# An antibody Fv against a CopC domain-containing protein

The target, a CopC domain-containing protein: MRIRSMMMGAAALVAVGTFAVHAQAEGFENIVLSASKDAKETQVTFAPDTAKIFLSADLTDAVASGSKLTVSWISVDSGGVAPANYKIDEVSFEIGKIENHVDSSMTKPDAGWPVGAYQVQIAVDGTMKEAVDFSVK

The starting Fv, numbered sequentially along each chain (H: heavy, L: light; target residues carry no prefix): VH: EVKLVESGGGLGQPGGSLRLSCATSGFNLALISMNWARQPPGKALEWLGFIKNKRGGETTEYSASVKGRFTISRDNSQGILYLQMNTLRAEDSATYYCARTLFIGMGYWGQGTSVTVSS VL: DVLMTQTPLSLPVSLGDQASISCRFSQSLLRSDGDTYLEWYLQKSGQSPKLLIYKVSRRESGVPDRFSGSGSGTDFTLKISRVEAEDLGVYYCFQSSFTPYTFGGGTKLEIK

Modelled complex:
Amino acid sequence: MRIRSMMMGAAALVAVGTFAVHAQAEGFENIVLSASKDAKETQVTFAPDTAKIFLSADLTDAVASGSKLTVSWISVDSGGVAPANYKIDEVSFEIGKIENHVDSSMTKPDAGWPVGAYQVQIAVDGTMKEAVDFSVK
Amino acid sequence: EVKLVESGGGLGQPGGSLRLSCATSGFNLALISMNWARQPPGKALEWLGFIKNKRGGETTEYSASVKGRFTISRDNSQGILYLQMNTLRAEDSATYYCARTLFIGMGYWGQGTSVTVSS
Amino acid sequence: DVLMTQTPLSLPVSLGDQASISCRFSQSLLRSDGDTYLEWYLQKSGQSPKLLIYKVSRRESGVPDRFSGSGSGTDFTLKISRVEAEDLGVYYCFQSSFTPYTFGGGTKLEIK
Repeated sequence: MRIRSMMMGAAALVAVGTFAVHAQAEGFENIVLSASKDAKETQVTFAPDTAKIFLSADLTDAVASGSKLTVSWISVDSGGVAPANYKIDEVSFEIGKIENHVDSSMTKPDAGWPVGAYQVQIAVDGTMKEAVDFSVK
Repeated sequence: EVKLVESGGGLGQPGGSLRLSCATSGFNLALISMNWARQPPGKALEWLGFIKNKRGGETTEYSASVKGRFTISRDNSQGILYLQMNTLRAEDSATYYCARTLFIGMGYWGQGTSVTVSS
Repeated sequence: DVLMTQTPLSLPVSLGDQASISCRFSQSLLRSDGDTYLEWYLQKSGQSPKLLIYKVSRRESGVPDRFSGSGSGTDFTLKISRVEAEDLGVYYCFQSSFTPYTFGGGTKLEIK
């Protein structure tokens, strides 16, 4: 049994007729971002010489077997090294019947991590389900 | 806006020297690894070397074709990348490009400067 | 040094055709960090090279999805599913897994 680590608040629409608001389907829990593989505690800030940044997350039953997962590593703002919201790397996986976990990592660019704001996004079948912010300082 | 402009090309003599400059703007050069490449007329691109950013120690690597003859350097305060070309040969005639490594790959290139080494 | 062969040297097509370009290397491009640094560039006539694909299969921002890269180890392929006029030019593969870095010999994509 997994501990759920993500919640997006339900939004209520102004009532018109039979309007209903559905909470976003949960697909991921125990999301960890760390400079250490298999870390249990998430980090939100990393040094520019960090060798690798690891993303780990558990899948819930909301992620169906056969789904395509896409993990995207985004430079949100790098102080002009790259354009805003630049996709640094992206990897896709198809989820098998018994898979309940996802791992992804980003290796330090040869020039080092630019100081700035970053985001790791997880999408299921093209729909973004999670976004994890971090910074390099 | 990121901009790279090469200059210093022209005529050279065999055995002589030329120094090319790559003026950079729109970014902090100290944070960026830079490359030189060339293309002889009608021929393929050739990577010549790189220089790492300041955090990477500004270390250099070169292709075998220019190692020992060419030197890459940078002036981070002026935002200028250099290629010192010594012991010029006819086969060094080419358009020379500077390019910066974004995160992965050479995402920004200058327009090039032409070098002709007469026989 | 890593040796490579890019084929074909010339690839005449009609607009709308599928195109395929190959690069082969004398040794595996897999680095100890688990990544392979194989890139594809397009140089249009009179222009500087433009990065299309990095890390074998990742499309650079703004590159249409009709471009796809694949391969592993020593063998890599760039495919264009439906060639358009703007795709004409010379394609280069490039390895940056191991110094010295190397460009392929180029493939000229041109109209029949």

All structures and binding effects described here come from computation, not experiment.

## The CDR-H3 tip and its flanks

Step 1 combined H:I32V with H:F103M and gave a large predicted loss. In the parent, H:Ile32 of CDR-H1 rested against Val81, while H:Phe103 of CDR-H3 lay among Ser75, Tyr86, Ile88, Pro109, Pro114 and Tyr118. The variant could not be placed reliably. A flexible methionine may fill that largely hydrophobic pocket less well than a flat ring, although the two mutations were not separated.

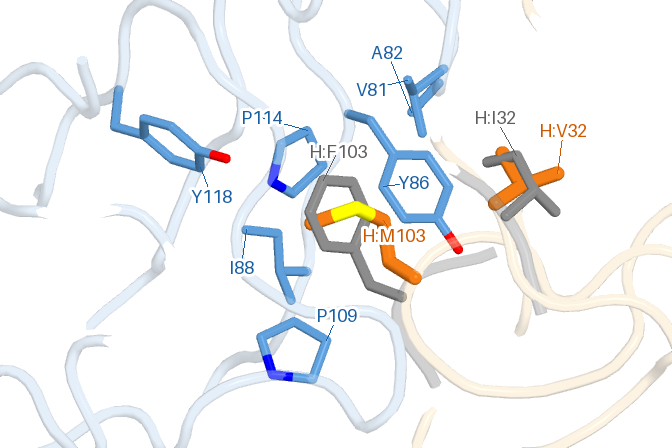
H:F103M and H:I32V near Val81, Tyr86, Ile88 and Tyr118, with old side chains gray, new ones orange and target residues blue. These views use one predicted model apiece and draw its polar contacts as dashes; the text goes by what most predictions agree on, which may be fewer bonds.

Step 2, L:E60F in CDR-L2, brought a predicted loss. The glutamate had hydrogen-bonded to Tyr86, which a phenylalanine side chain cannot do. With the variant's position on the target uncertain, however, the missing bond was only a possible cause.

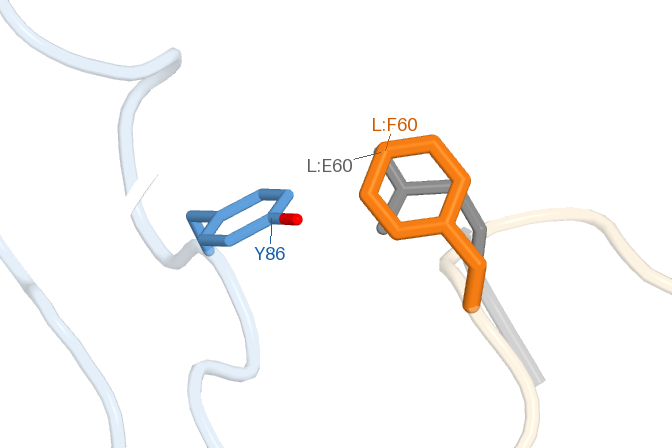
L:E60F beside Tyr86.

In step 3, H:F103P and L:Y101E together produced a large predicted loss, and no dependable binding mode emerged. Proline probably could not span the pocket that H:Phe103 had occupied, and it also restricts the backbone. In CDR-L3, L:Tyr101 had only grazed Asp110, where a glutamate might add charge repulsion. Either mutation could have contributed.

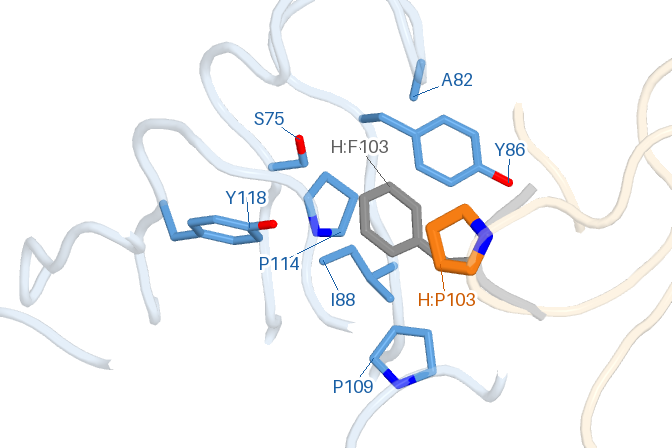
H:F103P, laid onto the parent's pose, among Ser75, Tyr86, Ile88, Pro109, Pro114 and Tyr118.

Step 4 introduced H:I104Y, a predicted gain that became the new parent. The isoleucine had scarcely reached Ile88. Tyrosine lay against Ile88, Met106 and Pro109 and formed a hydrogen bond to the backbone of Thr107. The site apparently suited a side chain that could both cover nonpolar surface and offer a polar group to the main chain.

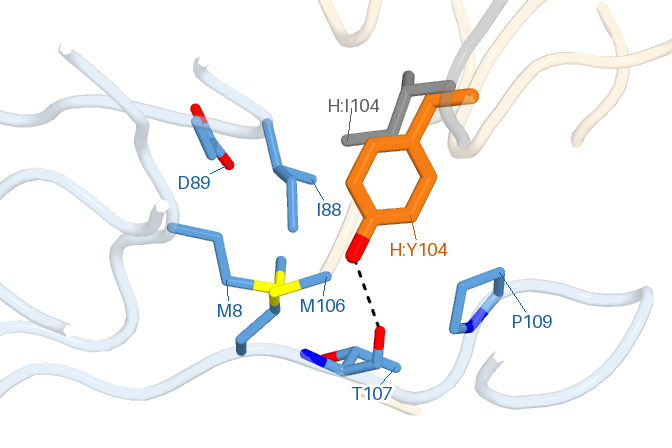
H:I104Y with Ile88, Met106, Thr107 and Pro109.

## The Gly79–Tyr86 stretch

Step 5, H:L31D, left predicted binding essentially unchanged, and the parent was retained. In this parent the CDR-H1 leucine merely brushed Gly79, and the aspartate made no lasting contact. So peripheral a position probably had little to lose.

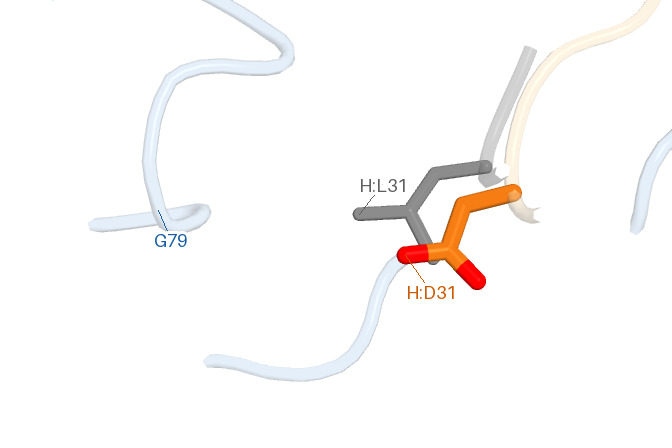
H:L31D near Gly79.

A predicted loss followed H:L102F in step 6. The leucine had contacted Tyr86; phenylalanine kept that contact and added Val81 and Ala82, while neighboring H:Phe103 picked up Met106. The contacts did not explain the outcome, a reminder that touching more of the target need not mean fitting it better.

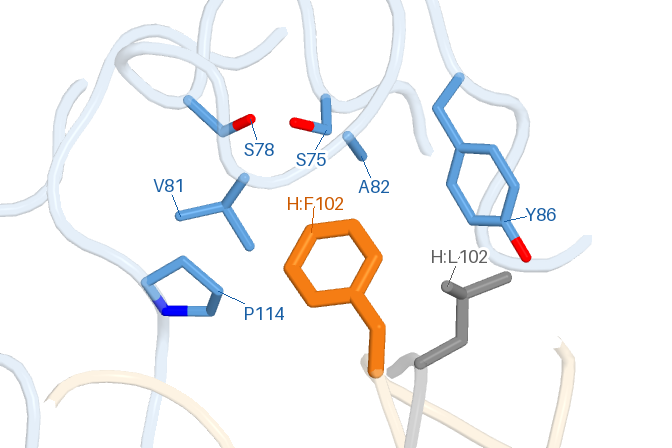
H:L102F with Val81, Ala82 and Tyr86.

Step 7 paired H:L102Y with H:G105P for a predicted gain, and both were carried forward. Tyrosine extended the leucine's contact with Tyr86 to Ala82 and Pro83, and proline lightly met Tyr86 where glycine had made no stable contact. H:Phe103 also reached Ser78 and Ala82, and L:Lys55 settled against Asp89, although H:Asn53 lost its hydrogen bond to the Ala111 backbone. Given step 6, an aromatic ring alone seemed insufficient. The hydroxyl, a loop stiffened by proline, or both may have made the difference.

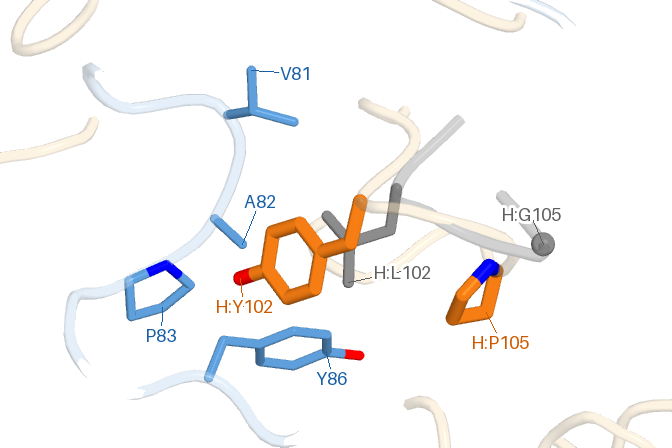
H:L102Y and H:G105P with Val81, Ala82, Pro83 and Tyr86.

## The CDR-H3 base and the acidic contacts

H:T101V, in step 8, caused a large predicted loss. Threonine and valine both made only glancing contact with Val81, yet the Fv shifted on the target. Because the two side chains are similar in shape, the threonine hydroxyl may have helped to hold CDR-H3 in its binding conformation.

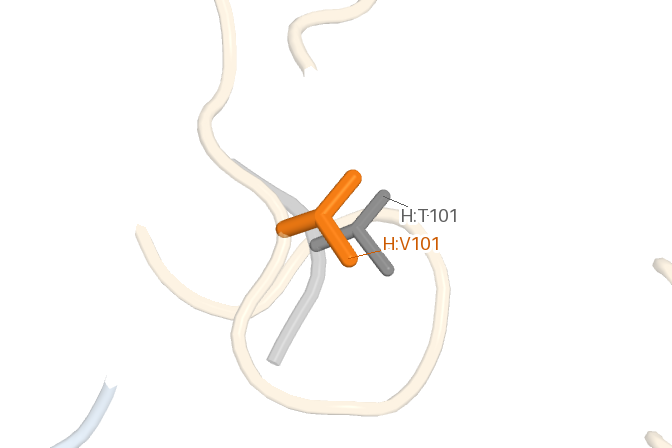
H:T101V, with no target residue close enough to be drawn.

Step 9 tried H:T101V together with L:R58K, and the predicted loss was again large. Besides the threonine's faint contact with Val81, the parent had a salt bridge from L:Arg58 to Asp89 and a hydrogen bond from the same arginine to the Glu90 backbone. The variant had no trustworthy pose. Lysine keeps the charge with fewer hydrogen-bonding options, but H:T101V was damaging enough alone that its effect could not be judged.

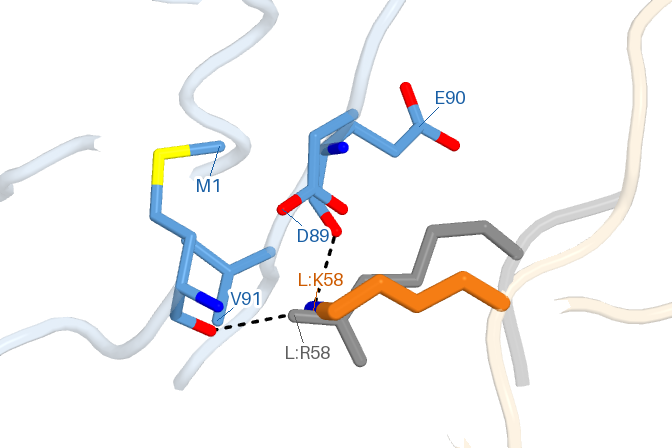
L:R58K near Asp89, Glu90 and Val91.

Step 10 made the single mutation H:K52L in CDR-H2, at a large predicted loss. The lysine had only skimmed Asp110, and the leucine variant found no well-defined placement. So slight a contact hardly accounted for the result; the positive charge may have complemented the aspartate, or the lysine may have supported its own loop.

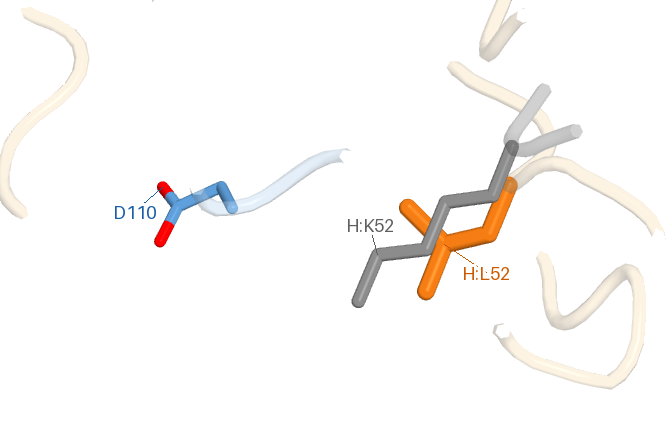
H:K52L beside Asp110.

## The Ala111 loop and the interface rim

Step 11 brought together H:L31D, H:I32V, H:S33H and H:N53P, yielding a predicted gain and a new parent. H:His33 and H:Pro53 both fitted against Ala111, which serine and asparagine had only just reached. H:Val32 preserved the contact with Val81, while H:Asp31 traded the leucine's contact with Gly79 for a light touch on Val81. Nearby, H:Phe27 met Gly80, and H:Arg55 left Pro48 and hydrogen-bonded to the backbones of Ala111 and Gly112. A closer fit around this target loop plausibly helped, though no single mutation could be credited. The presence of H:I32V here also pointed toward H:F103M as the likelier problem in step 1.

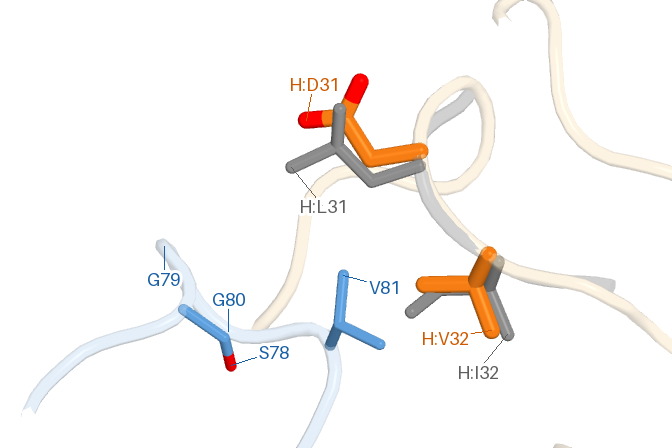
H:I32V and H:L31D with Ser78, Gly79, Gly80 and Val81.

Step 12 combined H:R55E, H:G56D, H:Y102N and L:E60T; the result was a large predicted loss, with no credible docked arrangement. In the parent, H:Arg55 had bonded to the Ala111 and Gly112 backbones and lain along Gly112, Trp113 and Pro114, with H:Gly56 just at the edge of Ala111. H:Tyr102 had covered Ala82, Pro83 and Tyr86, and L:Glu60 had both touched and hydrogen-bonded to Tyr86. Glutamate cannot replace arginine as a hydrogen-bond donor, the new acids may have been repelled by Asp110, and the smaller side chains offered Tyr86 less cover. Their separate costs remained unknown.

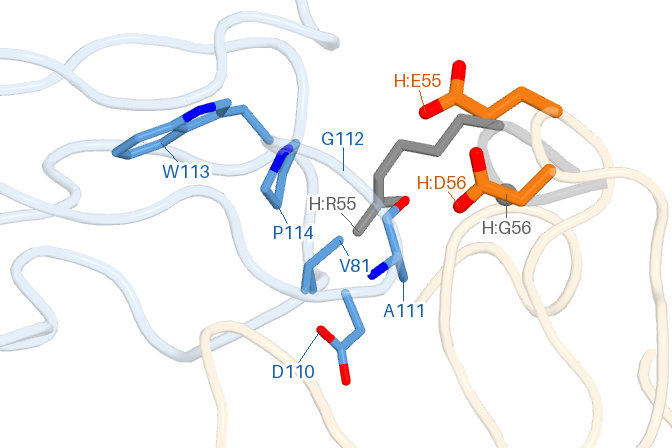
H:R55E and H:G56D, laid onto the parent's pose, near Asp110, Ala111, Gly112, Trp113 and Pro114.

With H:F27Y and L:G34F in step 13, predicted binding held about level, so neither was kept. Tyrosine sat against Gly80 as phenylalanine had. In CDR-L1, where glycine had no persistent contact, the new ring only grazed Arg2. Neither addition seemed to find a substantial partner.

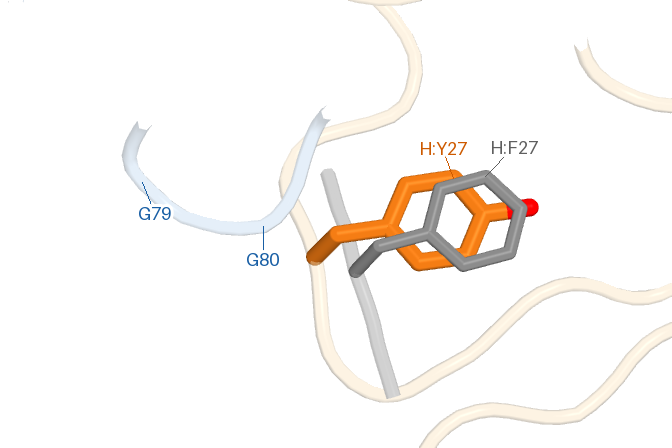
H:F27Y with Gly79 and Gly80.

Step 14 joined H:F27V to L:E60F and gave a predicted gain, so both were adopted. Valine maintained the contact with Gly80, and L:Phe60 stayed against Tyr86 without the glutamate's hydrogen bond. H:Arg100 gained contact with Val81, while H:Val32 lost Val81 and H:Phe103 lost Ser78. Since L:E60F alone had been a predicted loss in step 2, either its effect depended on the surrounding mutations or H:F27V outweighed it.

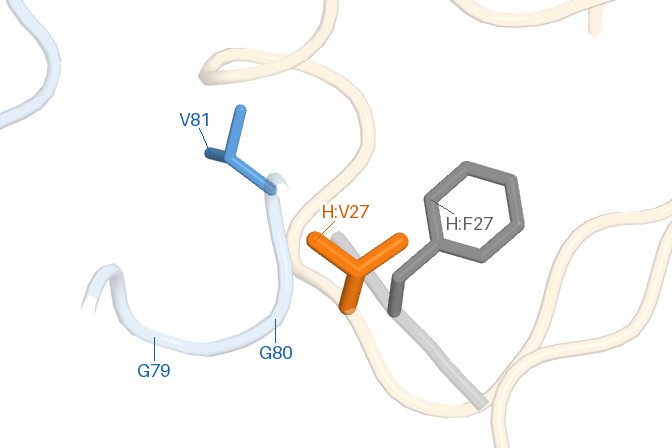
H:F27V with Gly79, Gly80 and Val81.

## The assembled interface

The step 14 design was the best overall, with a confidently modelled interface and a large predicted gain over the start. It carried H:F27V, H:L31D, H:I32V, H:S33H, H:N53P, H:L102Y, H:I104Y, H:G105P and L:E60F.

Its sequence: VH: EVKLVESGGGLGQPGGSLRLSCATSGVNLADVHMNWARQPPGKALEWLGFIKPKRGGETTEYSASVKGRFTISRDNSQGILYLQMNTLRAEDSATYYCARTYFYPMGYWGQGTSVTVSS VL: DVLMTQTPLSLPVSLGDQASISCRFSQSLLRSDGDTYLEWYLQKSGQSPKLLIYKVSRRFSGVPDRFSGSGSGTDFTLKISRVEAEDLGVYYCFQSSFTPYTFGGGTKLEIK

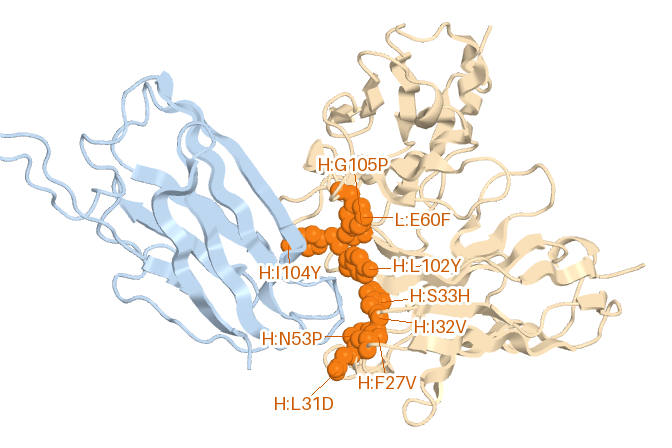
The final complex, with the target pale blue, the binder pale orange and side chains that differ from the start as orange spheres.

The predictions favored an aromatic CDR-H3 at the center of the interface: H:Tyr102 along Val81–Pro83 and Tyr86, H:Phe103 in the pocket lined by Tyr86, Ile88, Pro109, Pro114 and Tyr118, and H:Tyr104 across Ile88, Met106 and Pro109 with a bond to the Thr107 backbone. H:Thr101 and H:Pro105 flanked these rings in the best design.

Around that center, the modelled interface favored hydrogen-bond donors for exposed backbone, with H:Arg55 at Ala111–Trp113, H:Arg100 at Gly80 and Val81, and L:Tyr54 at Lys87 and Ile88. H:His33 and H:Pro53 fitted closely around Ala111. Basic side chains answered the acids, L:Lys55 and L:Arg58 at Asp89, and L:Arg31 and H:Lys52 at Asp110. Rim positions H:27 and H:31 appeared more tolerant.

The predictions argued against valine at H:101, leucine at H:52, and phenylalanine at H:102 without other changes. Less directly, since these came only in combinations, they also disfavored removing the H:Phe103 ring or placing new acids near Asp110.